User: The target is a DUF2795 domain-containing protein from Haloferacales.

Target sequence: MSERVKLSRVESTFERLDYPVTRDDAAAEFADVTLLLANGEANLGELVSELGSDAFHGPDELFDELQNVLPVEAVGEPGQSDGDA

Starting nanobody, numbered sequentially along the chain: QVQLQESGGGLVQAGGSLRLSCTTSGFTSTIKFMSWFRQAPGEEREFVGAIWVRVGTTYYADSVKGRFTISRDNAKNTFYLQMNSLKTEDTAVYYCAALSRVGVSISDPNNYDYWGQGTQVTVSS

Computed backbone of the complex, before any changes:
């Protein structure tokens, strides 16, 4: 049974790791976590495996790196209209 | 270098189904996304859908969502576009394309590094 996490909550989810953490250890921790994206879902562990850095020193660093690999279509809302009306 | 070759195009009646194939060869380990685009005469190439190869997540244009499905075989050398409930407006040359970078728009054809030569799909009413 996989855990499901919204992108808006994923930085707090990264707090469960003991930092510093290697990319491989972080990926393994999230192997059963599904990240909910604007256009679908992804395995969070597999996403972490796509990151460029070998290790991370905090949840904010890991989240910044995750955002750097996501395609634009996965992140911004379809309702990213400034239709604040 | 990566080489891409589409196949499976043809003539099909509206409401019908067709499966396109994209065979990949060369240094395919650098590919991050495999995508399908289409182009009708006189129009720009239009994004159809993509798969994030190692992650498995698929993305679709709104015009095809629910009707088209991208998948790959176990050998990972062939990517498919299953097209169901075809409409005449789906008539186009379909191209597969490969993107070797992350963190960029997957719907922008200008970001893609490799292209196939295209296969014609014609949907008759």

Reply: All structures and outcomes here are computed predictions, untested by experiment.

User: What does F33L do in the nanobody's CDR1?

Reply: It brings a large predicted loss against the starting design. Phe33 rests on the target's Pro71, and with leucine the nanobody cannot be placed reliably. Aromatic rings stack well against proline, which may be what leucine lacks.

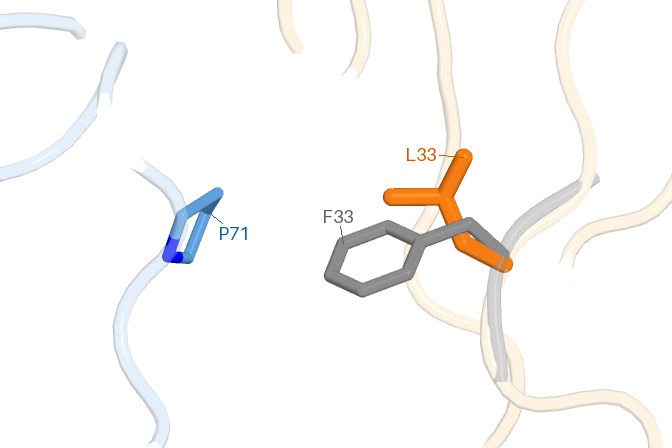
F33L laid onto the earlier pose beside target Pro71, with the old side chain gray, the new one orange and the target blue. These views use one predicted model apiece and draw its polar contacts as dashes; some don't hold up in repeat predictions, and the text doesn't count them.

User: And S107R, in CDR3?

Reply: The predicted loss is again large. Ser107 hydrogen-bonds to the target's Glu73 through both backbone and side chain, while the mutant has no dependable pose. Arginine complements glutamate's charge but may be too long here.

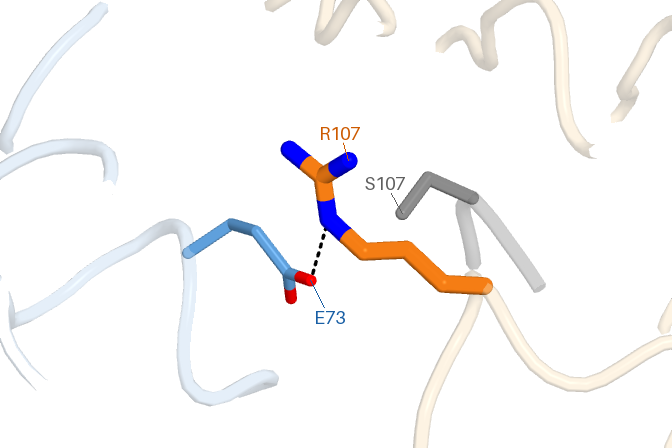
S107R beside target Glu73.

User: How does V102D fare in the same loop?

Reply: It gives a predicted loss. Aspartate still touches the target's Val69, and the binder's Val104 gains a backbone bond with target Val72. However, binder Lys32 loses its salt bridge to target Glu50, and binder Gly103 its backbone bond with Val69. A negative charge near Glu50 is probably unwelcome.

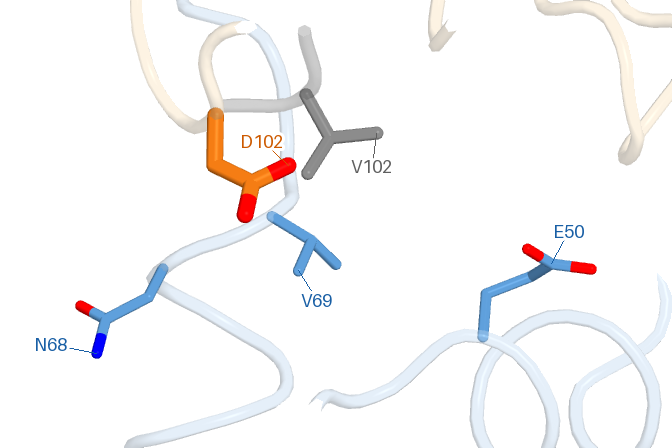
V102D with target Glu50, Asn68 and Val69.

User: What about T57I, in CDR2?

Reply: This mutant shows a predicted loss. Thr57 hydrogen-bonds to the backbone of the target's Glu41. Isoleucine has no hydroxyl and leans on target Ala42 instead, apparently a poor exchange.

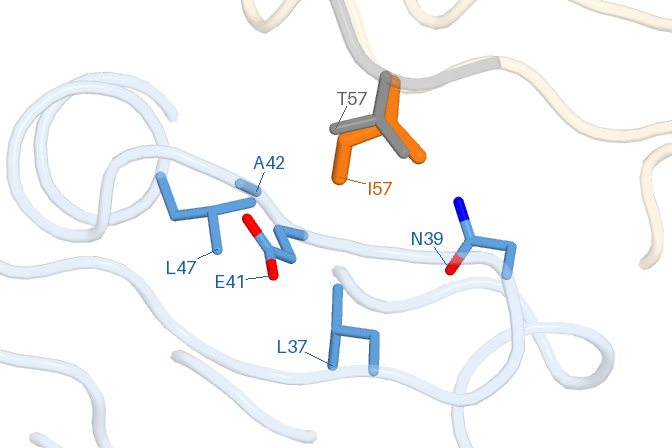
T57I among target Leu37, Asn39, Glu41, Ala42 and Leu47.

User: What happens with V102L?

Reply: A predicted gain makes this the best design so far. Leucine keeps valine's contact with target Val69 and also reaches target Glu50, to which the binder's Trp52 gains a hydrogen bond. A little more length without charge seems to fill the space better.

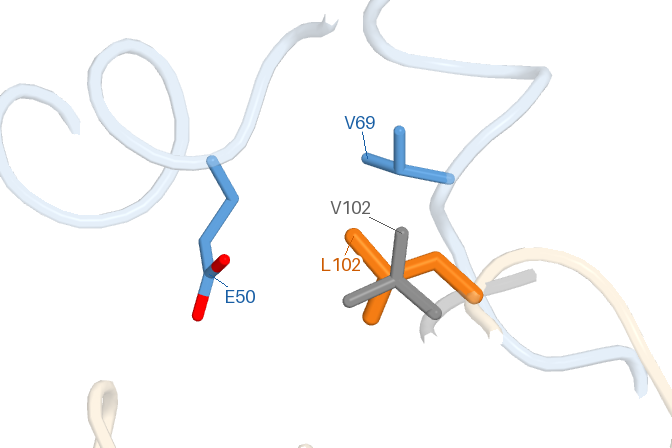
V102L beside target Glu50 and Val69.

User: With Leu102 carried forward, what does T57Y do?

Reply: It yields a predicted gain, so the best design so far now carries both replacements. Threonine's bond to target Glu41 gives way to one with the backbone of target Ala38, and the ring lies against the target's Leu37, Gly40 and Ala74. Broad packing with a polar tip appears to outweigh the costs: binder Trp52 loses its bond to Glu50, and binder Tyr59 leaves target Pro71 and Ala74.

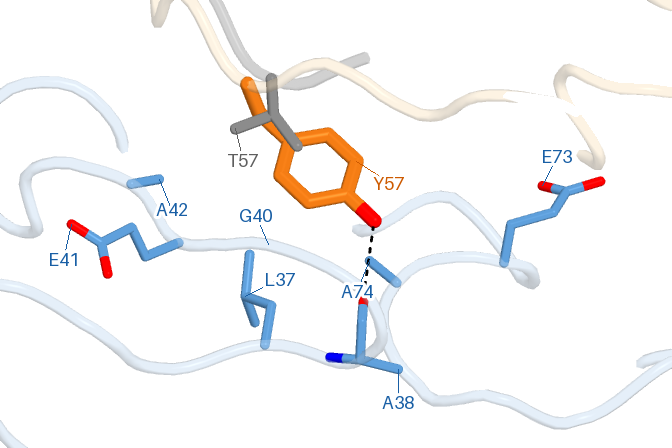
T57Y among target Leu37, Ala38, Gly40, Glu41 and Ala74.

User: How does W52R, in CDR2, compare with that design?

Reply: It suffers a large predicted loss. Trp52 covers a hydrophobic patch formed by the target's Leu47, Val69, Leu70 and Pro71. With arginine no convincing complex emerges, plausibly because a flexible, charged chain cannot stand in for the broad ring.

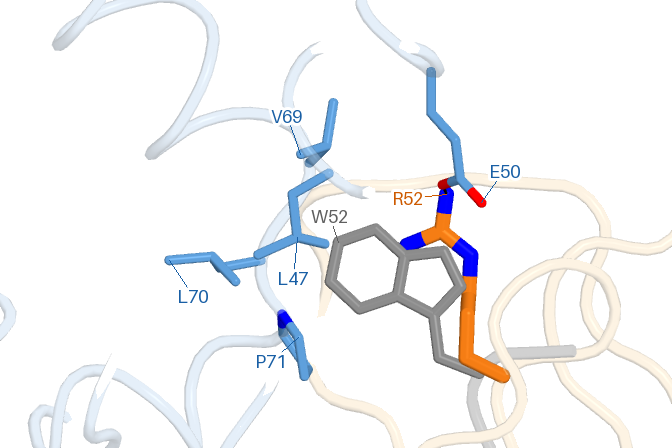
W52R with target Leu47, Glu50, Val69, Leu70 and Pro71.

User: And Y57V?

Reply: The result is a large predicted loss. Valine touches only target Ala42, giving up tyrosine's wider packing and its hydrogen bond. The binder's Tyr59 regains target Ala74, but its Val55 loses target Glu46.

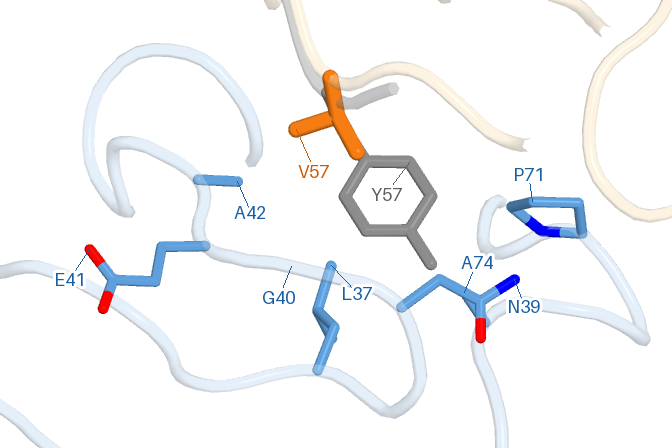
Y57V among target Leu37, Gly40, Ala42 and Ala74.

User: What does Y57I give?

Reply: Another large predicted loss. Like valine, isoleucine trades tyrosine's contacts for target Ala42, and binder Val55 parts from Glu46. Binder Tyr59 returns to Pro71 and Ala74, which evidently does not compensate.

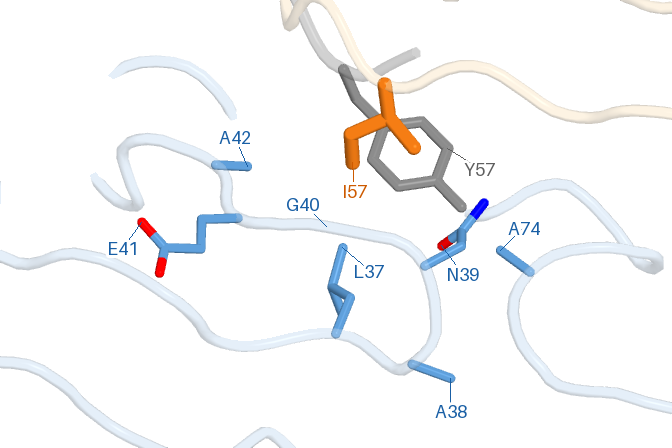
Y57I among target Leu37, Ala38, Gly40, Ala42 and Ala74.

User: How about Y57D?

Reply: That is a predicted loss, though milder than with valine or isoleucine. The ring's contacts go, but aspartate touches target Ala42 and hydrogen-bonds to the Glu41 backbone, as threonine does. The binder's Trp52 and Tyr59 also recover their earlier contacts. Keeping a bond to the target's backbone may soften the loss.

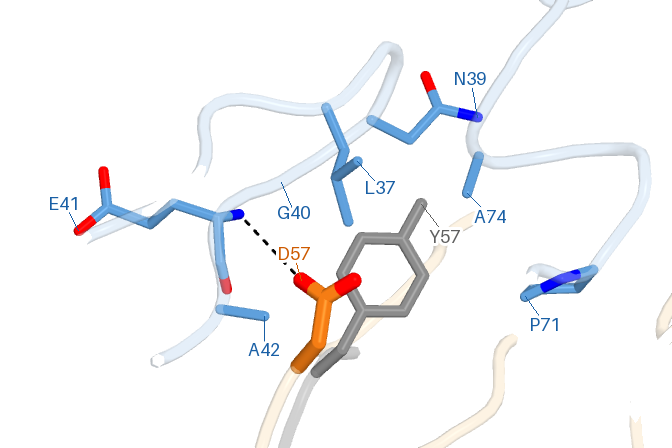
Y57D among target Leu37, Gly40, Glu41, Ala42 and Ala74.

User: Back in CDR3, what comes of L102Y?

Reply: A predicted loss follows. Tyrosine keeps the contact with target Val69 and adds a hydrogen bond to target Glu50, but the binder's Lys32 salt bridge and Gly103 backbone bond disappear. Aspartate here costs the same interactions, suggesting that a moderate aliphatic side chain disturbs its neighbours least.

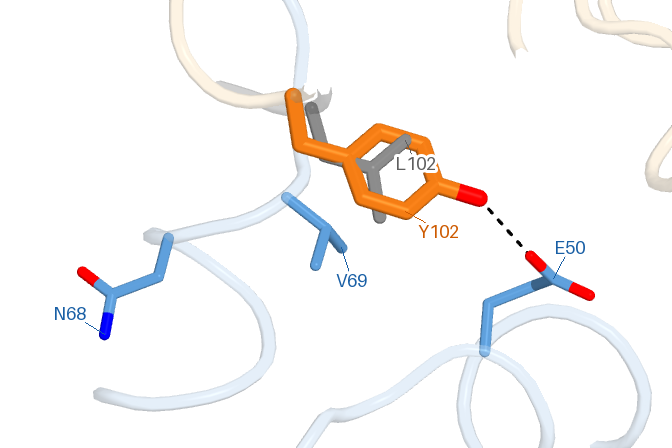
L102Y with target Glu50, Asn68 and Val69.

User: What is the outcome for Y57L?

Reply: It is a large predicted loss. Leucine lies against target Gly40 and Glu41 but misses Leu37, Ala74 and the bond to Ala38. The loss comes even though binder Arg54 regains a salt bridge with Glu50 and Tyr59 regains its packing. Hydrophobic bulk alone seems insufficient here.

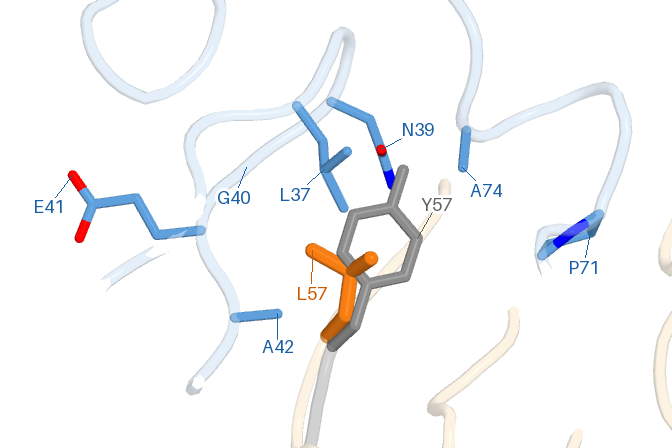
Y57L among target Leu37, Gly40, Glu41 and Ala74.

User: And I106L, in CDR3?

Reply: The prediction is essentially unchanged, so Ile106 stays. Both isomers sit against the target's Pro71 and Glu73 and bond to Glu73 through their own backbone, so the branching appears to matter little.

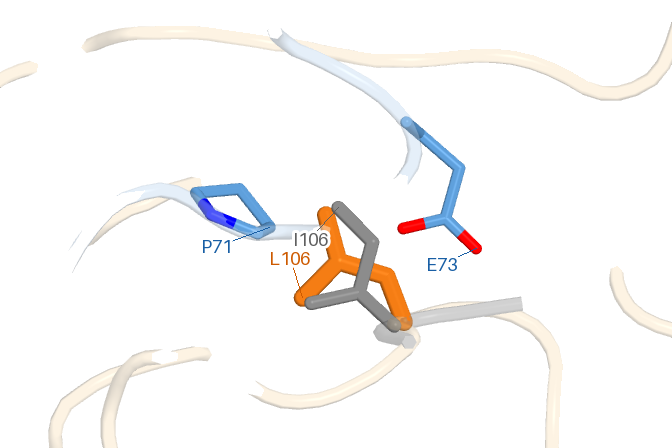
I106L beside target Pro71 and Glu73.

User: What does S105H do next door?

Reply: It comes out about level, and Ser105 is kept. Serine's hydrogen bond to target Glu73 is replaced by histidine's contact with target Val72, while binder Val104 gains a backbone bond with Val72. These changes may cancel out.

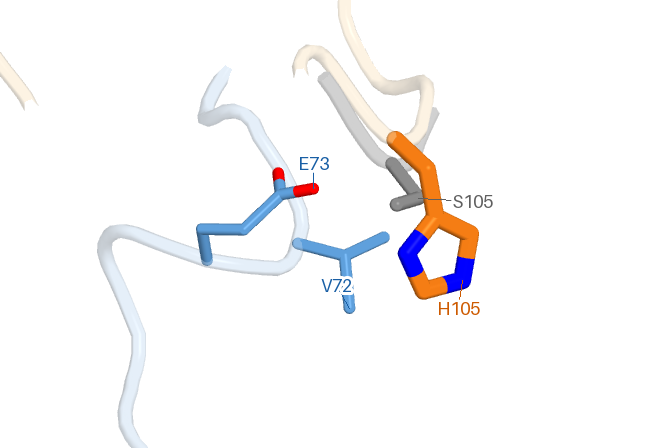
S105H beside target Val72 and Glu73.

User: What about N111F, further along CDR3?

Reply: There is no appreciable predicted change, and Asn111 remains. Neither side chain makes lasting contact with the target, so the ring presumably has nothing to engage.

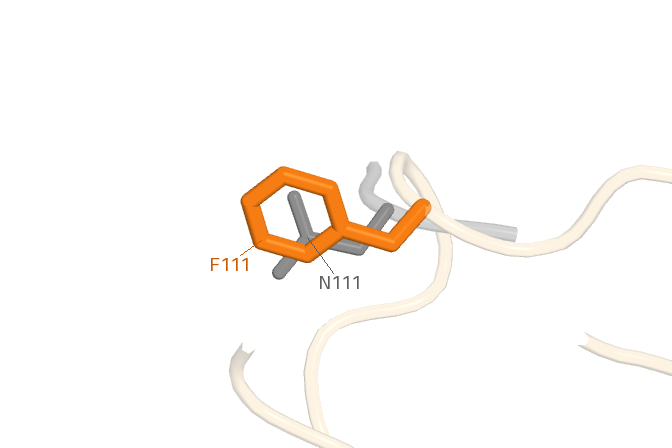
N111F, with no target residue near enough to draw.

User: How does G103W fare?

Reply: This replacement causes a large predicted loss. Gly103 makes a backbone-to-backbone hydrogen bond with target Val69, whereas tryptophan loses it and meets target Asn68. Glycine's smallness and flexibility probably let the backbones approach.

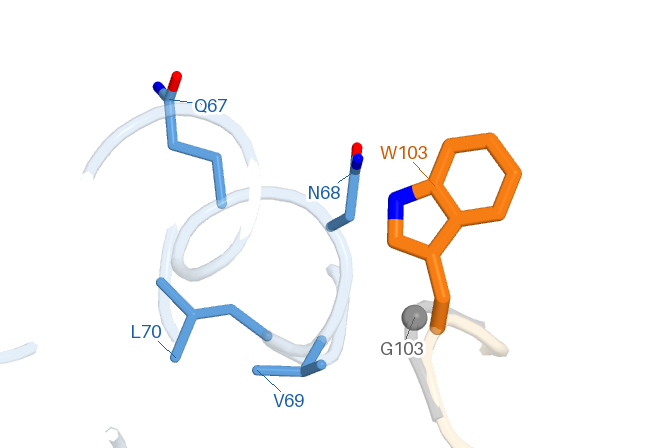
G103W with target Gln67, Asn68, Val69 and Leu70.

User: And W52V?

Reply: The predicted loss is large, and the mutant's placement is uncertain. Valine is hydrophobic but probably too small to span the target's Leu47, Val69, Leu70 and Pro71 as tryptophan does. Taken with arginine, this suggests a need for a broad nonpolar face.

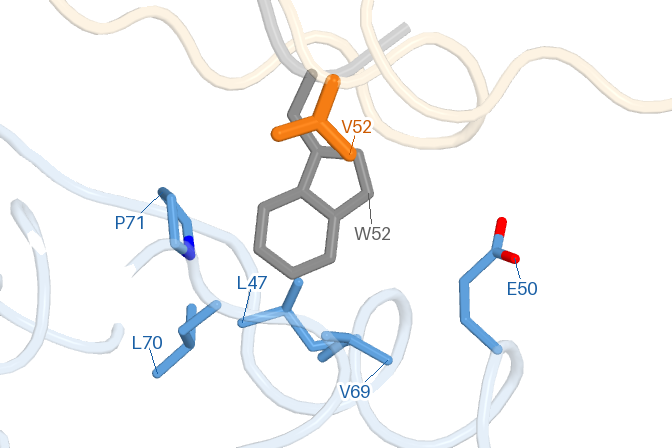
W52V with target Leu47, Glu50, Val69, Leu70 and Pro71.

User: Which design is best overall?

Reply: The one carrying V102L and T57Y, with a large predicted gain over the start and a confidently modelled interface.

Its sequence: QVQLQESGGGLVQAGGSLRLSCTTSGFTSTIKFMSWFRQAPGEEREFVGAIWVRVGYTYYADSVKGRFTISRDNAKNTFYLQMNSLKTEDTAVYYCAALSRLGVSISDPNNYDYWGQGTQVTVSS

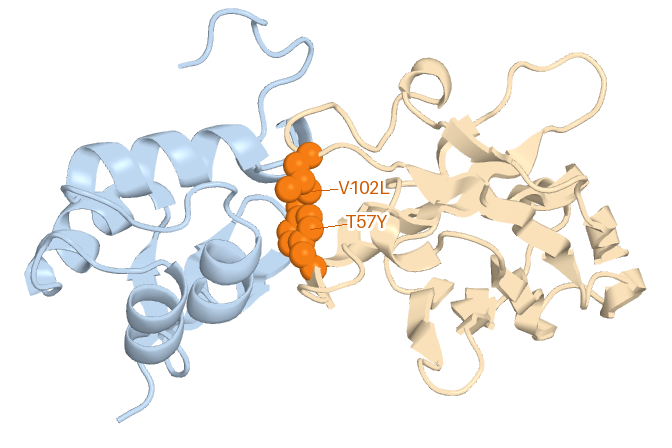
The final complex, with the target pale blue, the binder pale orange and the changed side chains, Tyr57 and Leu102, as orange spheres.

User: What does this target want from a binder?

Reply: The predictions favor aromatic cover for its hydrophobic patch, with the binder's Trp52 across target Leu47, Val69, Leu70 and Pro71, and Phe33 against Pro71. At binder position 57 they favor tyrosine, which both packs and bonds to the target's backbone, and at 102 a leucine against target Val69 that preserves the salt bridge from Lys32 to target Glu50. In CDR3 they also favor Gly103 for backbone pairing with Val69, and a small polar Ser107 facing target Glu73. Binder positions 105, 106 and 111 tolerate the replacements tried.

They argue against removing the rings at 33 and 52, purely aliphatic side chains or aspartate at 57, aspartate or tyrosine at 102, and bulky residues at 103 or 107.